Engineer: The target is a TPR-like protein from Tuberaceae, possibly just one domain of it: MHRRALESTEKVLGPDHPETLASVNNLASVLQDLGRYAESETMHRRALESTEKVLGPDHPETLAIVNNLALVLRDLGRYAESARLSRRALEGRKRFLGRTTHIPTKRKQPGSGSGGPRKVR

The starting design is a 78-residue minibinder: MSAEEALQKVFQVFNDVLDSIDGDTETLDEAFDLFEEIADRYDGVKDEEEKRRIAEDGLQRLIKEFQKIKEKQKEENQ

Computed backbone of the complex, before any changes:
Amino acid sequence: MHRRALESTEKVLGPDHPETLASVNNLASVLQDLGRYAESETMHRRALESTEKVLGPDHPETLAIVNNLALVLRDLGRYAESARLSRRALEGRKRFLGRTTHIPTKRKQPGSGSGGPRKVR
Amino acid sequence: MSAEEALQKVFQVFNDVLDSIDGDTETLDEAFDLFEEIADRYDGVKDEEEKRRIAEDGLQRLIKEFQKIKEKQKEENQ
């Protein structure tokens, strides 16, 4: 079901198109929820490769996929790999937020709200 | 406590350590170095009893690190 939708979207829009990436991420999440962790890992790694190429290794969307992959690897019992990905995600967020080096370490992230003026929206 | 249960507690304490670090890059690096070491040792053995000992030792080391961080932040907030 989700795999057929992904294949159709990929053929029409290409593997790196934002809608294709959204489909890959959705499939990866469903597979993880179903306990199909190895297949979820494959989909997350595909999404990671594409977002690294298109948006860069430290982009928030790339790092969100890094975090999701870390969670799947933890479910697979690959804890050292999971730990390294978690570290990458945190370090990459610091680099992306820039030279002012404000680390988003507080309990709430300002970007979680809606309705305010935002550059990314 | 099983090896896996002990490791899950390591993850819980490590999350507490991360939540307690307020922008200190050096402390964050030290916490991740310790966490990665524990995970590497755990993944590197197959024997369940050895896995349990690694996780339990790692848990004690992380608890000590958490206490040190809390004491530091208490002093800075005073």

Where does it sit?

Analyst: Its first two helices lie against a mostly helical site, where the target's Tyr79, Ala80, Ala83 and Leu90 offer nonpolar surface among Arg74, Arg84 and Arg87. All structures and binding effects here are computed and would need confirming by experiment.

Engineer: In the binder, is Leu7 to Tyr with Leu28 to Ser likely to strengthen binding?

Analyst: Yes, likely, and this variant becomes the template. Tyr7 rests on the target's Tyr79, as leucine does. Ser28 gives up leucine's contact with the target's Leu90 and only grazes Lys94. The pose shifts, and the binder's Phe11 leaves Tyr79. Neither replacement can be credited alone.

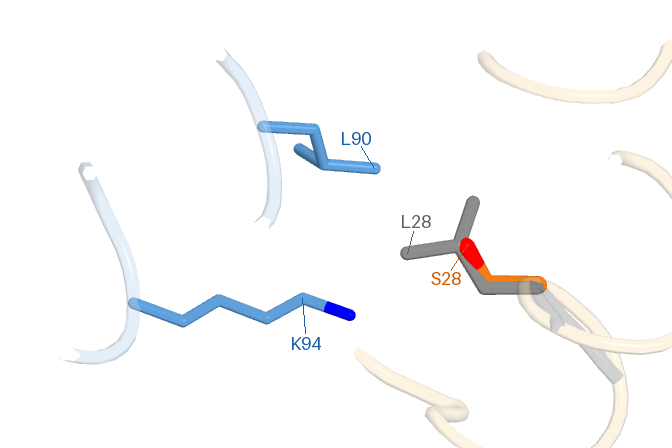
Leu28 to Ser near Leu90 and Lys94, with the old side chain gray, the new one orange and target residues blue. In every panel, a dashed line is a polar contact in that particular model; only those that persist from model to model count as bonds in the text.

Engineer: How does Tyr7 to Met affect the bound state?

Analyst: It is predicted to be destabilised. Methionine still touches the target's Tyr79, while the binder's Phe11 regains that contact and Ser28 hydrogen-bonds to Lys94. Since these gains don't compensate, a rigid aromatic ring may suit Tyr79 better than a flexible chain.

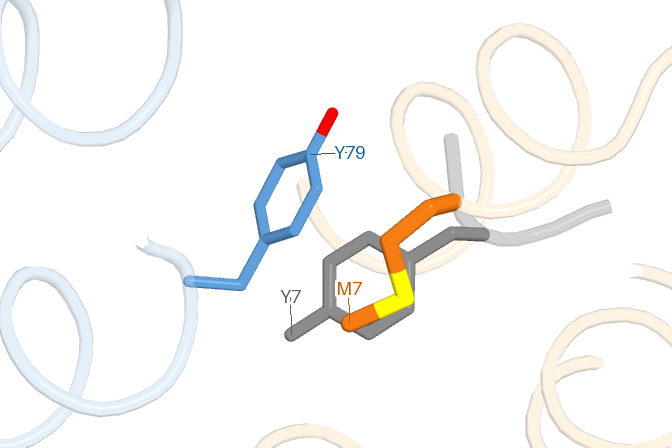
Tyr7 to Met beside the target's Tyr79.

Engineer: Does Arg41 to Gln improve or worsen binding?

Analyst: Neither; the prediction looks neutral, so the template stays. This second-helix position has no lasting target contact with either residue, which probably explains the indifference.

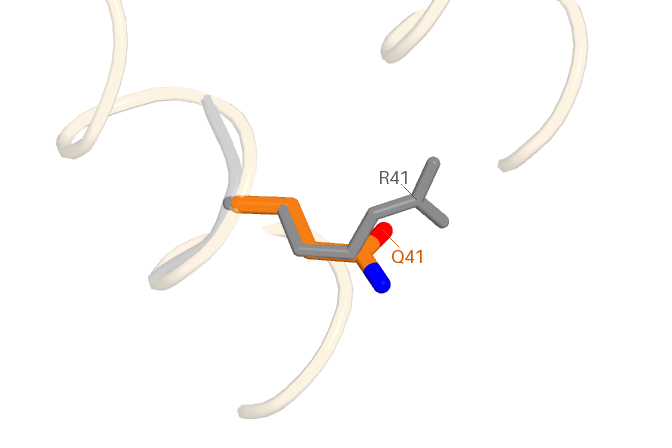
Arg41 to Gln, with no target residue close enough to draw.

Engineer: Characterise the outcome of Thr25 to Pro with Asp43 to Glu.

Analyst: Predicted binding is severely impaired. In the binder's loop, proline loses threonine's faint contact with the target's Lys94. Glu43 keeps aspartate's hydrogen bonds to the backbone of the target's Tyr79 and Ala80, but leans on Arg78 instead of Tyr79. These modest changes don't clearly explain so large a drop.

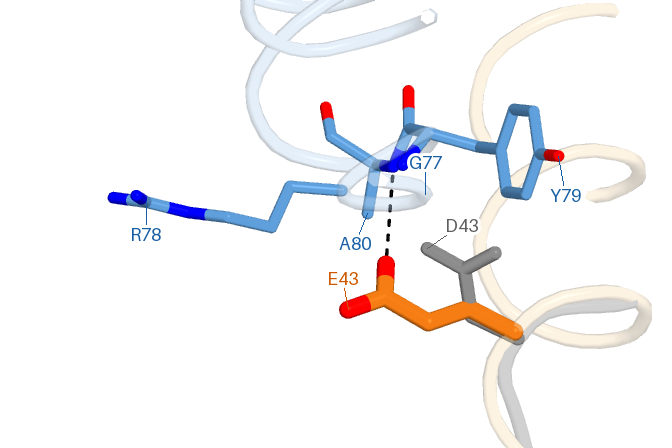
Asp43 to Glu beside the target's Gly77, Arg78, Tyr79 and Ala80.

Engineer: With Asp29 to Gln and Asp33 to Tyr, should we expect the binder to improve?

Analyst: No, expect a steep decline. Both aspartates form salt bridges with the target's Arg87, and neither neutral replacement holds any target contact. The binder's Gln8 also loses its hydrogen bond to Arg74. Arg87 appears to need acidic partners.

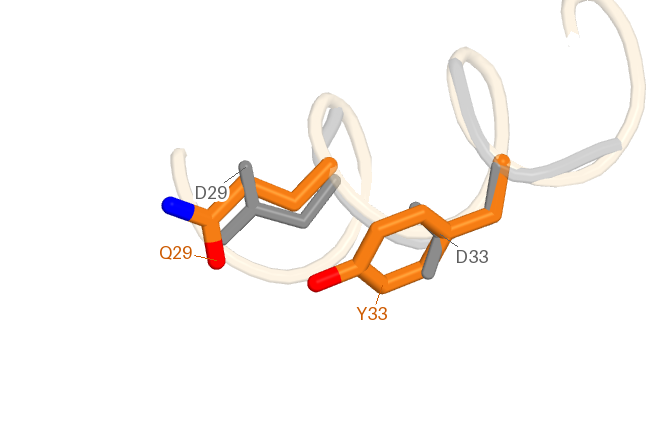
Asp29 to Gln and Asp33 to Tyr, with no target residue close enough to draw.

Engineer: Are Gln8 to Asn, Asp33 to Lys and Ala39 to Val together likely to strengthen binding?

Analyst: No, they probably weaken it greatly, and no reliable pose emerges. Asparagine may fall short of the target's Arg74, lysine could repel Arg87, and valine could crowd Tyr79 and Ala80, where alanine fits. Any of these might be responsible.

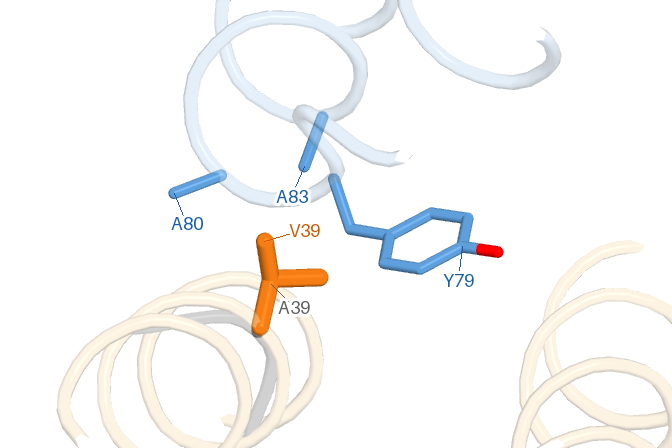
Ala39 to Val, overlaid on the template's pose near the target's Tyr79, Ala80 and Ala83.

Engineer: What is the impact of Tyr42 to Pro on the bound state?

Analyst: It is predicted to be strongly destabilised, with no dependable pose. Tyr42 lies against the target's Tyr79. Proline removes that ring and lacks the backbone NH a helix uses for hydrogen bonding, so it may harm both the contact and the second helix.

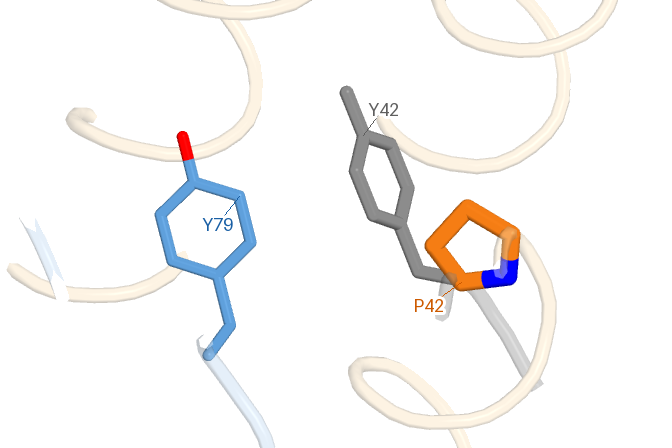
Tyr42 to Pro beside the target's Tyr79.

Engineer: Do Tyr7 to Gly, Phe35 to Leu and Glu36 to Leu together improve or worsen binding?

Analyst: They are predicted to worsen it. Gly7 hardly reaches the target's Tyr79, though Leu35 keeps phenylalanine's contact with Ala83. Leu36 touches Ala83 and Arg84 but forfeits glutamate's salt bridge to Arg87. The binder's Phe11 gains contacts with Tyr79, Ser82 and Ala83, apparently too little to offset the losses.

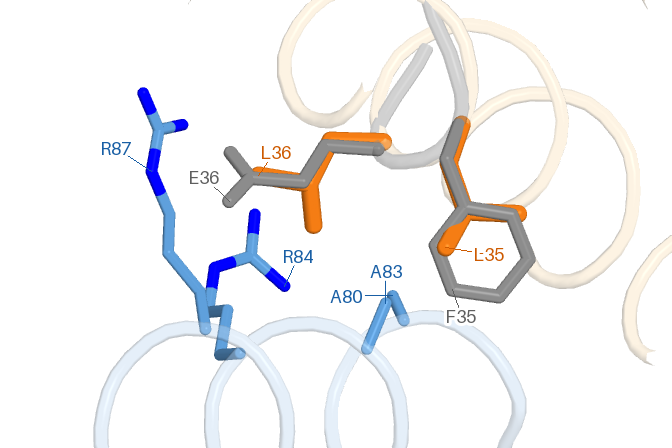
Glu36 to Leu and Phe35 to Leu near the target's Ala80, Ala83, Arg84 and Arg87.

Engineer: Characterise the outcome of Gln8 to Thr, Phe11 to Glu and Phe32 to Glu.

Analyst: Predicted binding improves, making this the template. Thr8 keeps the hydrogen bond to the target's Arg74, and Glu11 adds a salt bridge to that arginine and touches Ile103. Glu32 loses phenylalanine's contact with Ser86 but stays against Arg87 and Leu90. It forms salt bridges with Arg87 and Lys94, despite the target's like-charged Glu91 nearby.

Elsewhere, the binder's Phe14 and Leu18 meet Leu90 and Ser28 hydrogen-bonds to Lys94, while Asp29 lets go of Arg87. Charge pairing may help, but the three effects can't be separated.

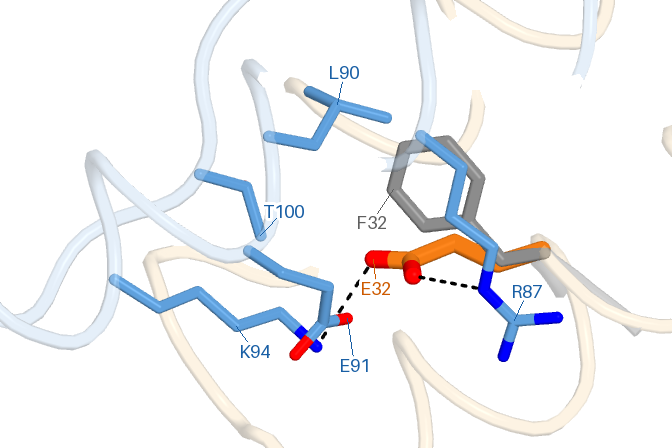
Phe32 to Glu among the target's Arg87, Leu90, Glu91, Lys94 and Thr100.

Engineer: With Glu11 to Phe, should we expect the binder to improve?

Analyst: Yes, improvement is expected, and this becomes the template. The restored ring gives up the salt bridge and Ile103 contact to lie on the target's Ala70, Leu71 and Arg74. The pose shifts: the binder's Tyr7 reaches Arg74 and Phe14 reaches Ser86 and Arg87, while Thr8 loses its hydrogen bond.

Covering this nonpolar patch seems worth more than pairing with the arginine. That suggests the previous gain comes from Thr8, Glu32 or both.

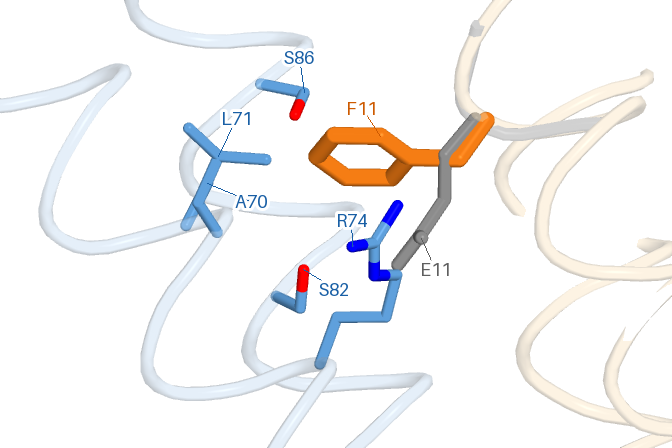
Glu11 to Phe among the target's Ala70, Leu71, Arg74, Ser82 and Ser86.

Engineer: Is Phe35 to Leu, by itself, likely to strengthen binding?

Analyst: No, it probably weakens it sharply. Phenylalanine covers the target's Ala83, whereas leucine ends up on Leu90 in a different pose. Leucine does reach Ala83 in the earlier triple variant, but this template seems to need the larger ring to stay seated.

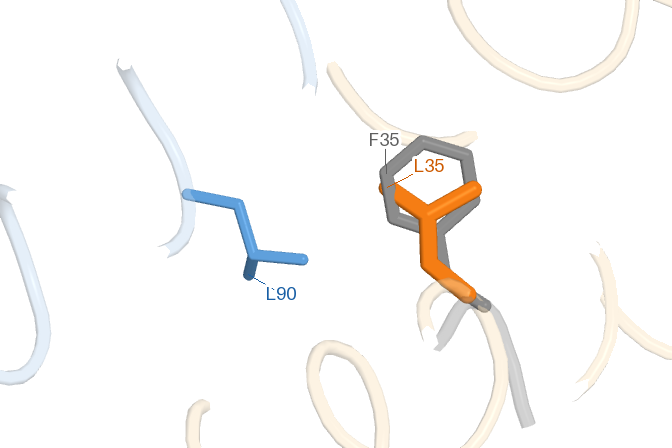
Phe35 to Leu beside the target's Leu90.

Engineer: How do Asp24 to Trp, Asp33 to Glu and Asp43 to Trp affect the bound state?

Analyst: It is predicted to be heavily destabilised, and the binder sits differently. Asp24, in the loop, only brushes the target's Lys94 and Gly98, but Asp33 pairs with Arg87 and Asp43 grips the backbone of Tyr79 and Ala80. None of the replacements keeps a stable contact. Losing those two polar anchors is a plausible cause.

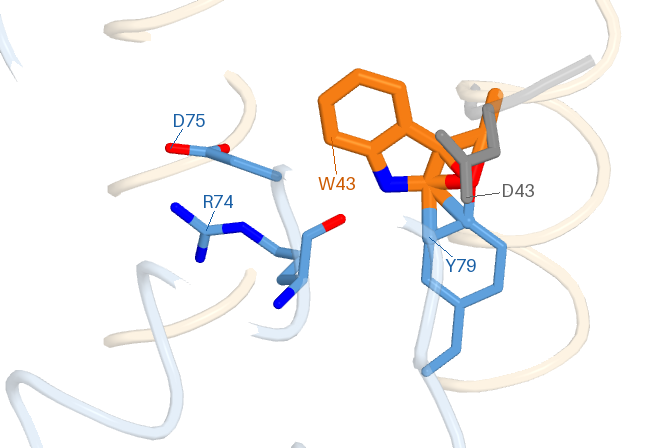
Asp43 to Trp near the target's Arg74, Asp75 and Tyr79.

Engineer: Does Phe14 to Met with Leu18 to Met improve or worsen binding?

Analyst: It is predicted to worsen it greatly, leaving no trustworthy pose. In the template's first helix, Phe14 covers the target's Ser86, Arg87 and Leu90, while Leu18 meets Ala89 and Leu90. Methionine is also nonpolar, so shape and rigidity may matter at one or both positions.

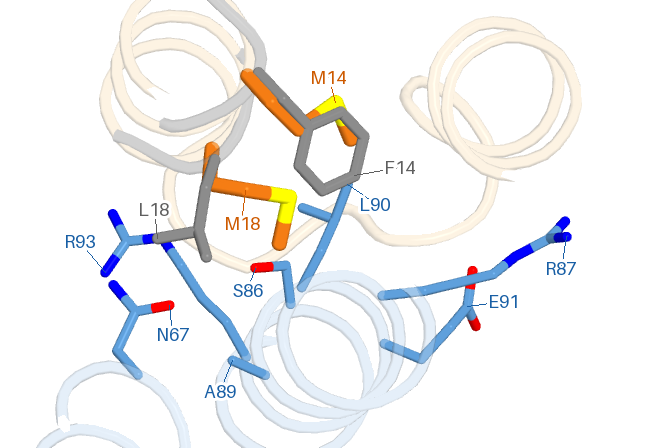
Leu18 to Met and Phe14 to Met, overlaid on the template's pose near the target's Ser86, Arg87, Ala89 and Leu90.

Engineer: Characterise the outcome of Glu36 to Ser with Asp43 to Ile.

Analyst: Predicted binding is badly impaired. The salt bridge from position 36 to the target's Arg87 disappears, as do the hydrogen bonds from position 43 to Tyr79 and Ala80. The binder moves elsewhere, with Ser36 hydrogen-bonding to the target's Arg4 and Ile43 against its Ser8 and Val12. The two acids probably help specify the site.

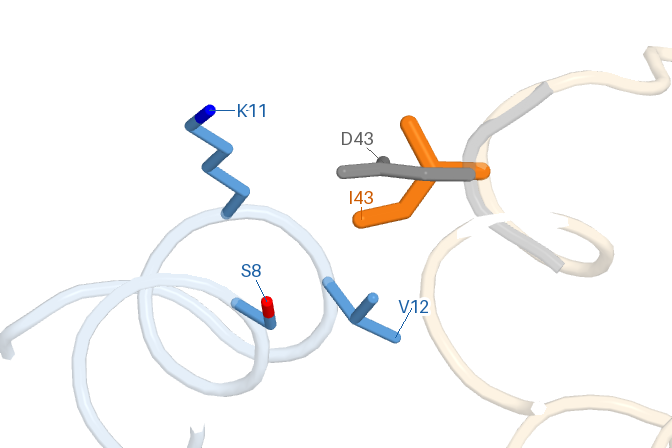
Asp43 to Ile near the target's Ser8, Lys11 and Val12.

Engineer: With Phe11 to Ile, should we expect the binder to improve?

Analyst: No, expect a large decline, with no credible pose. The shorter, branched isoleucine may fail to span the target's Ala70, Leu71 and Arg74 as the ring does. Even glutamate supports a pose here, perhaps through its salt bridge, so being nonpolar is apparently not enough.

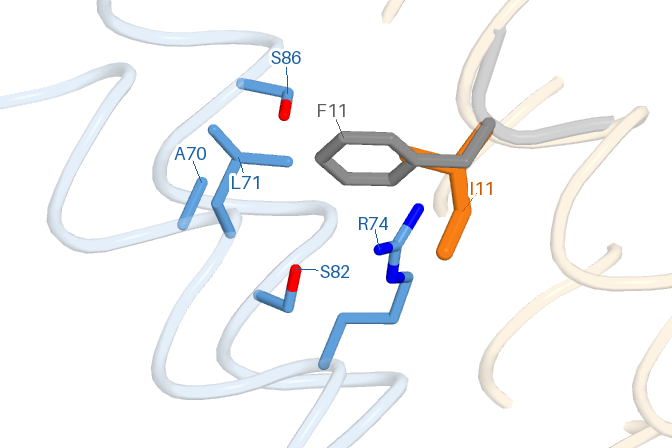
Phe11 to Ile, overlaid on the template's pose near the target's Ala70, Leu71 and Arg74.

Engineer: Are Glu32 to Lys, Asp40 to Ser and Asp43 to Asn together likely to strengthen binding?

Analyst: No, they probably weaken it drastically, and no pose is convincing. Lys32 puts positive charge where glutamate bridges the target's Arg87 and Lys94. Asp40 only skims Ala80 and Arg84, while Asn43 may accept the backbone hydrogen bonds less well than aspartate. Repulsion is plausible, but no replacement is isolated.

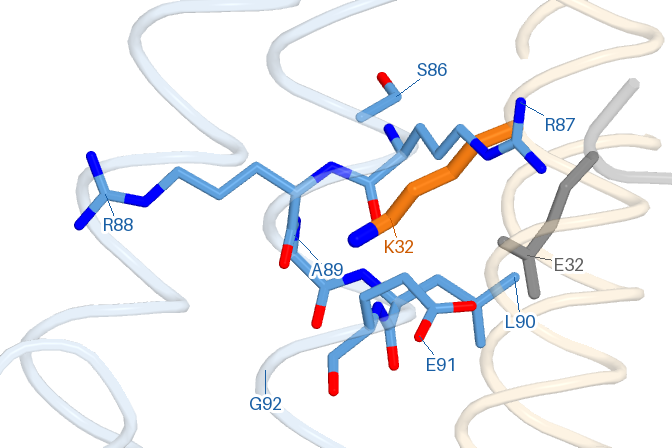
Glu32 to Lys, overlaid on the template's pose near the target's Arg87, Leu90 and Glu91.

Engineer: Which design is best overall?

Analyst: The one carrying Leu7 to Tyr, Gln8 to Thr, Leu28 to Ser and Phe32 to Glu, with Phe11 restored. It is predicted to bind far better than the start, with a confidently modelled interface.

Its sequence is: MSAEEAYTKVFQVFNDVLDSIDGDTETSDEAEDLFEEIADRYDGVKDEEEKRRIAEDGLQRLIKEFQKIKEKQKEENQ

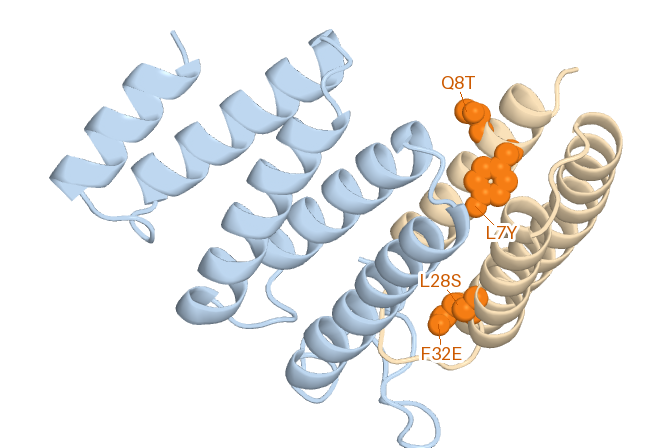
The final complex, with the target pale blue, the binder pale orange and side chains that differ from the start as orange spheres.

Engineer: What does this target want from a binder?

Analyst: The predictions favor aromatic rings on its nonpolar patches: the binder's Tyr7 and Tyr42 on Tyr79, Phe11 across Ala70, Leu71 and Arg74, and Phe35 on Ala83, with Phe14 and Leu18 around Leu90.

They also favor the binder's acidic Glu32, Asp33 and Glu36 facing Arg87, with Asp29, Glu32 and the small, polar Ser28 meeting Lys94. Asp43 holds the backbone of Tyr79 and Ala80. Support for these acids comes from combined replacements, so their individual importance is uncertain.

The predictions argue against swapping the rings for smaller or more flexible side chains, putting proline at position 42, stripping or reversing the negative charge around Arg87, and replacing Asp43.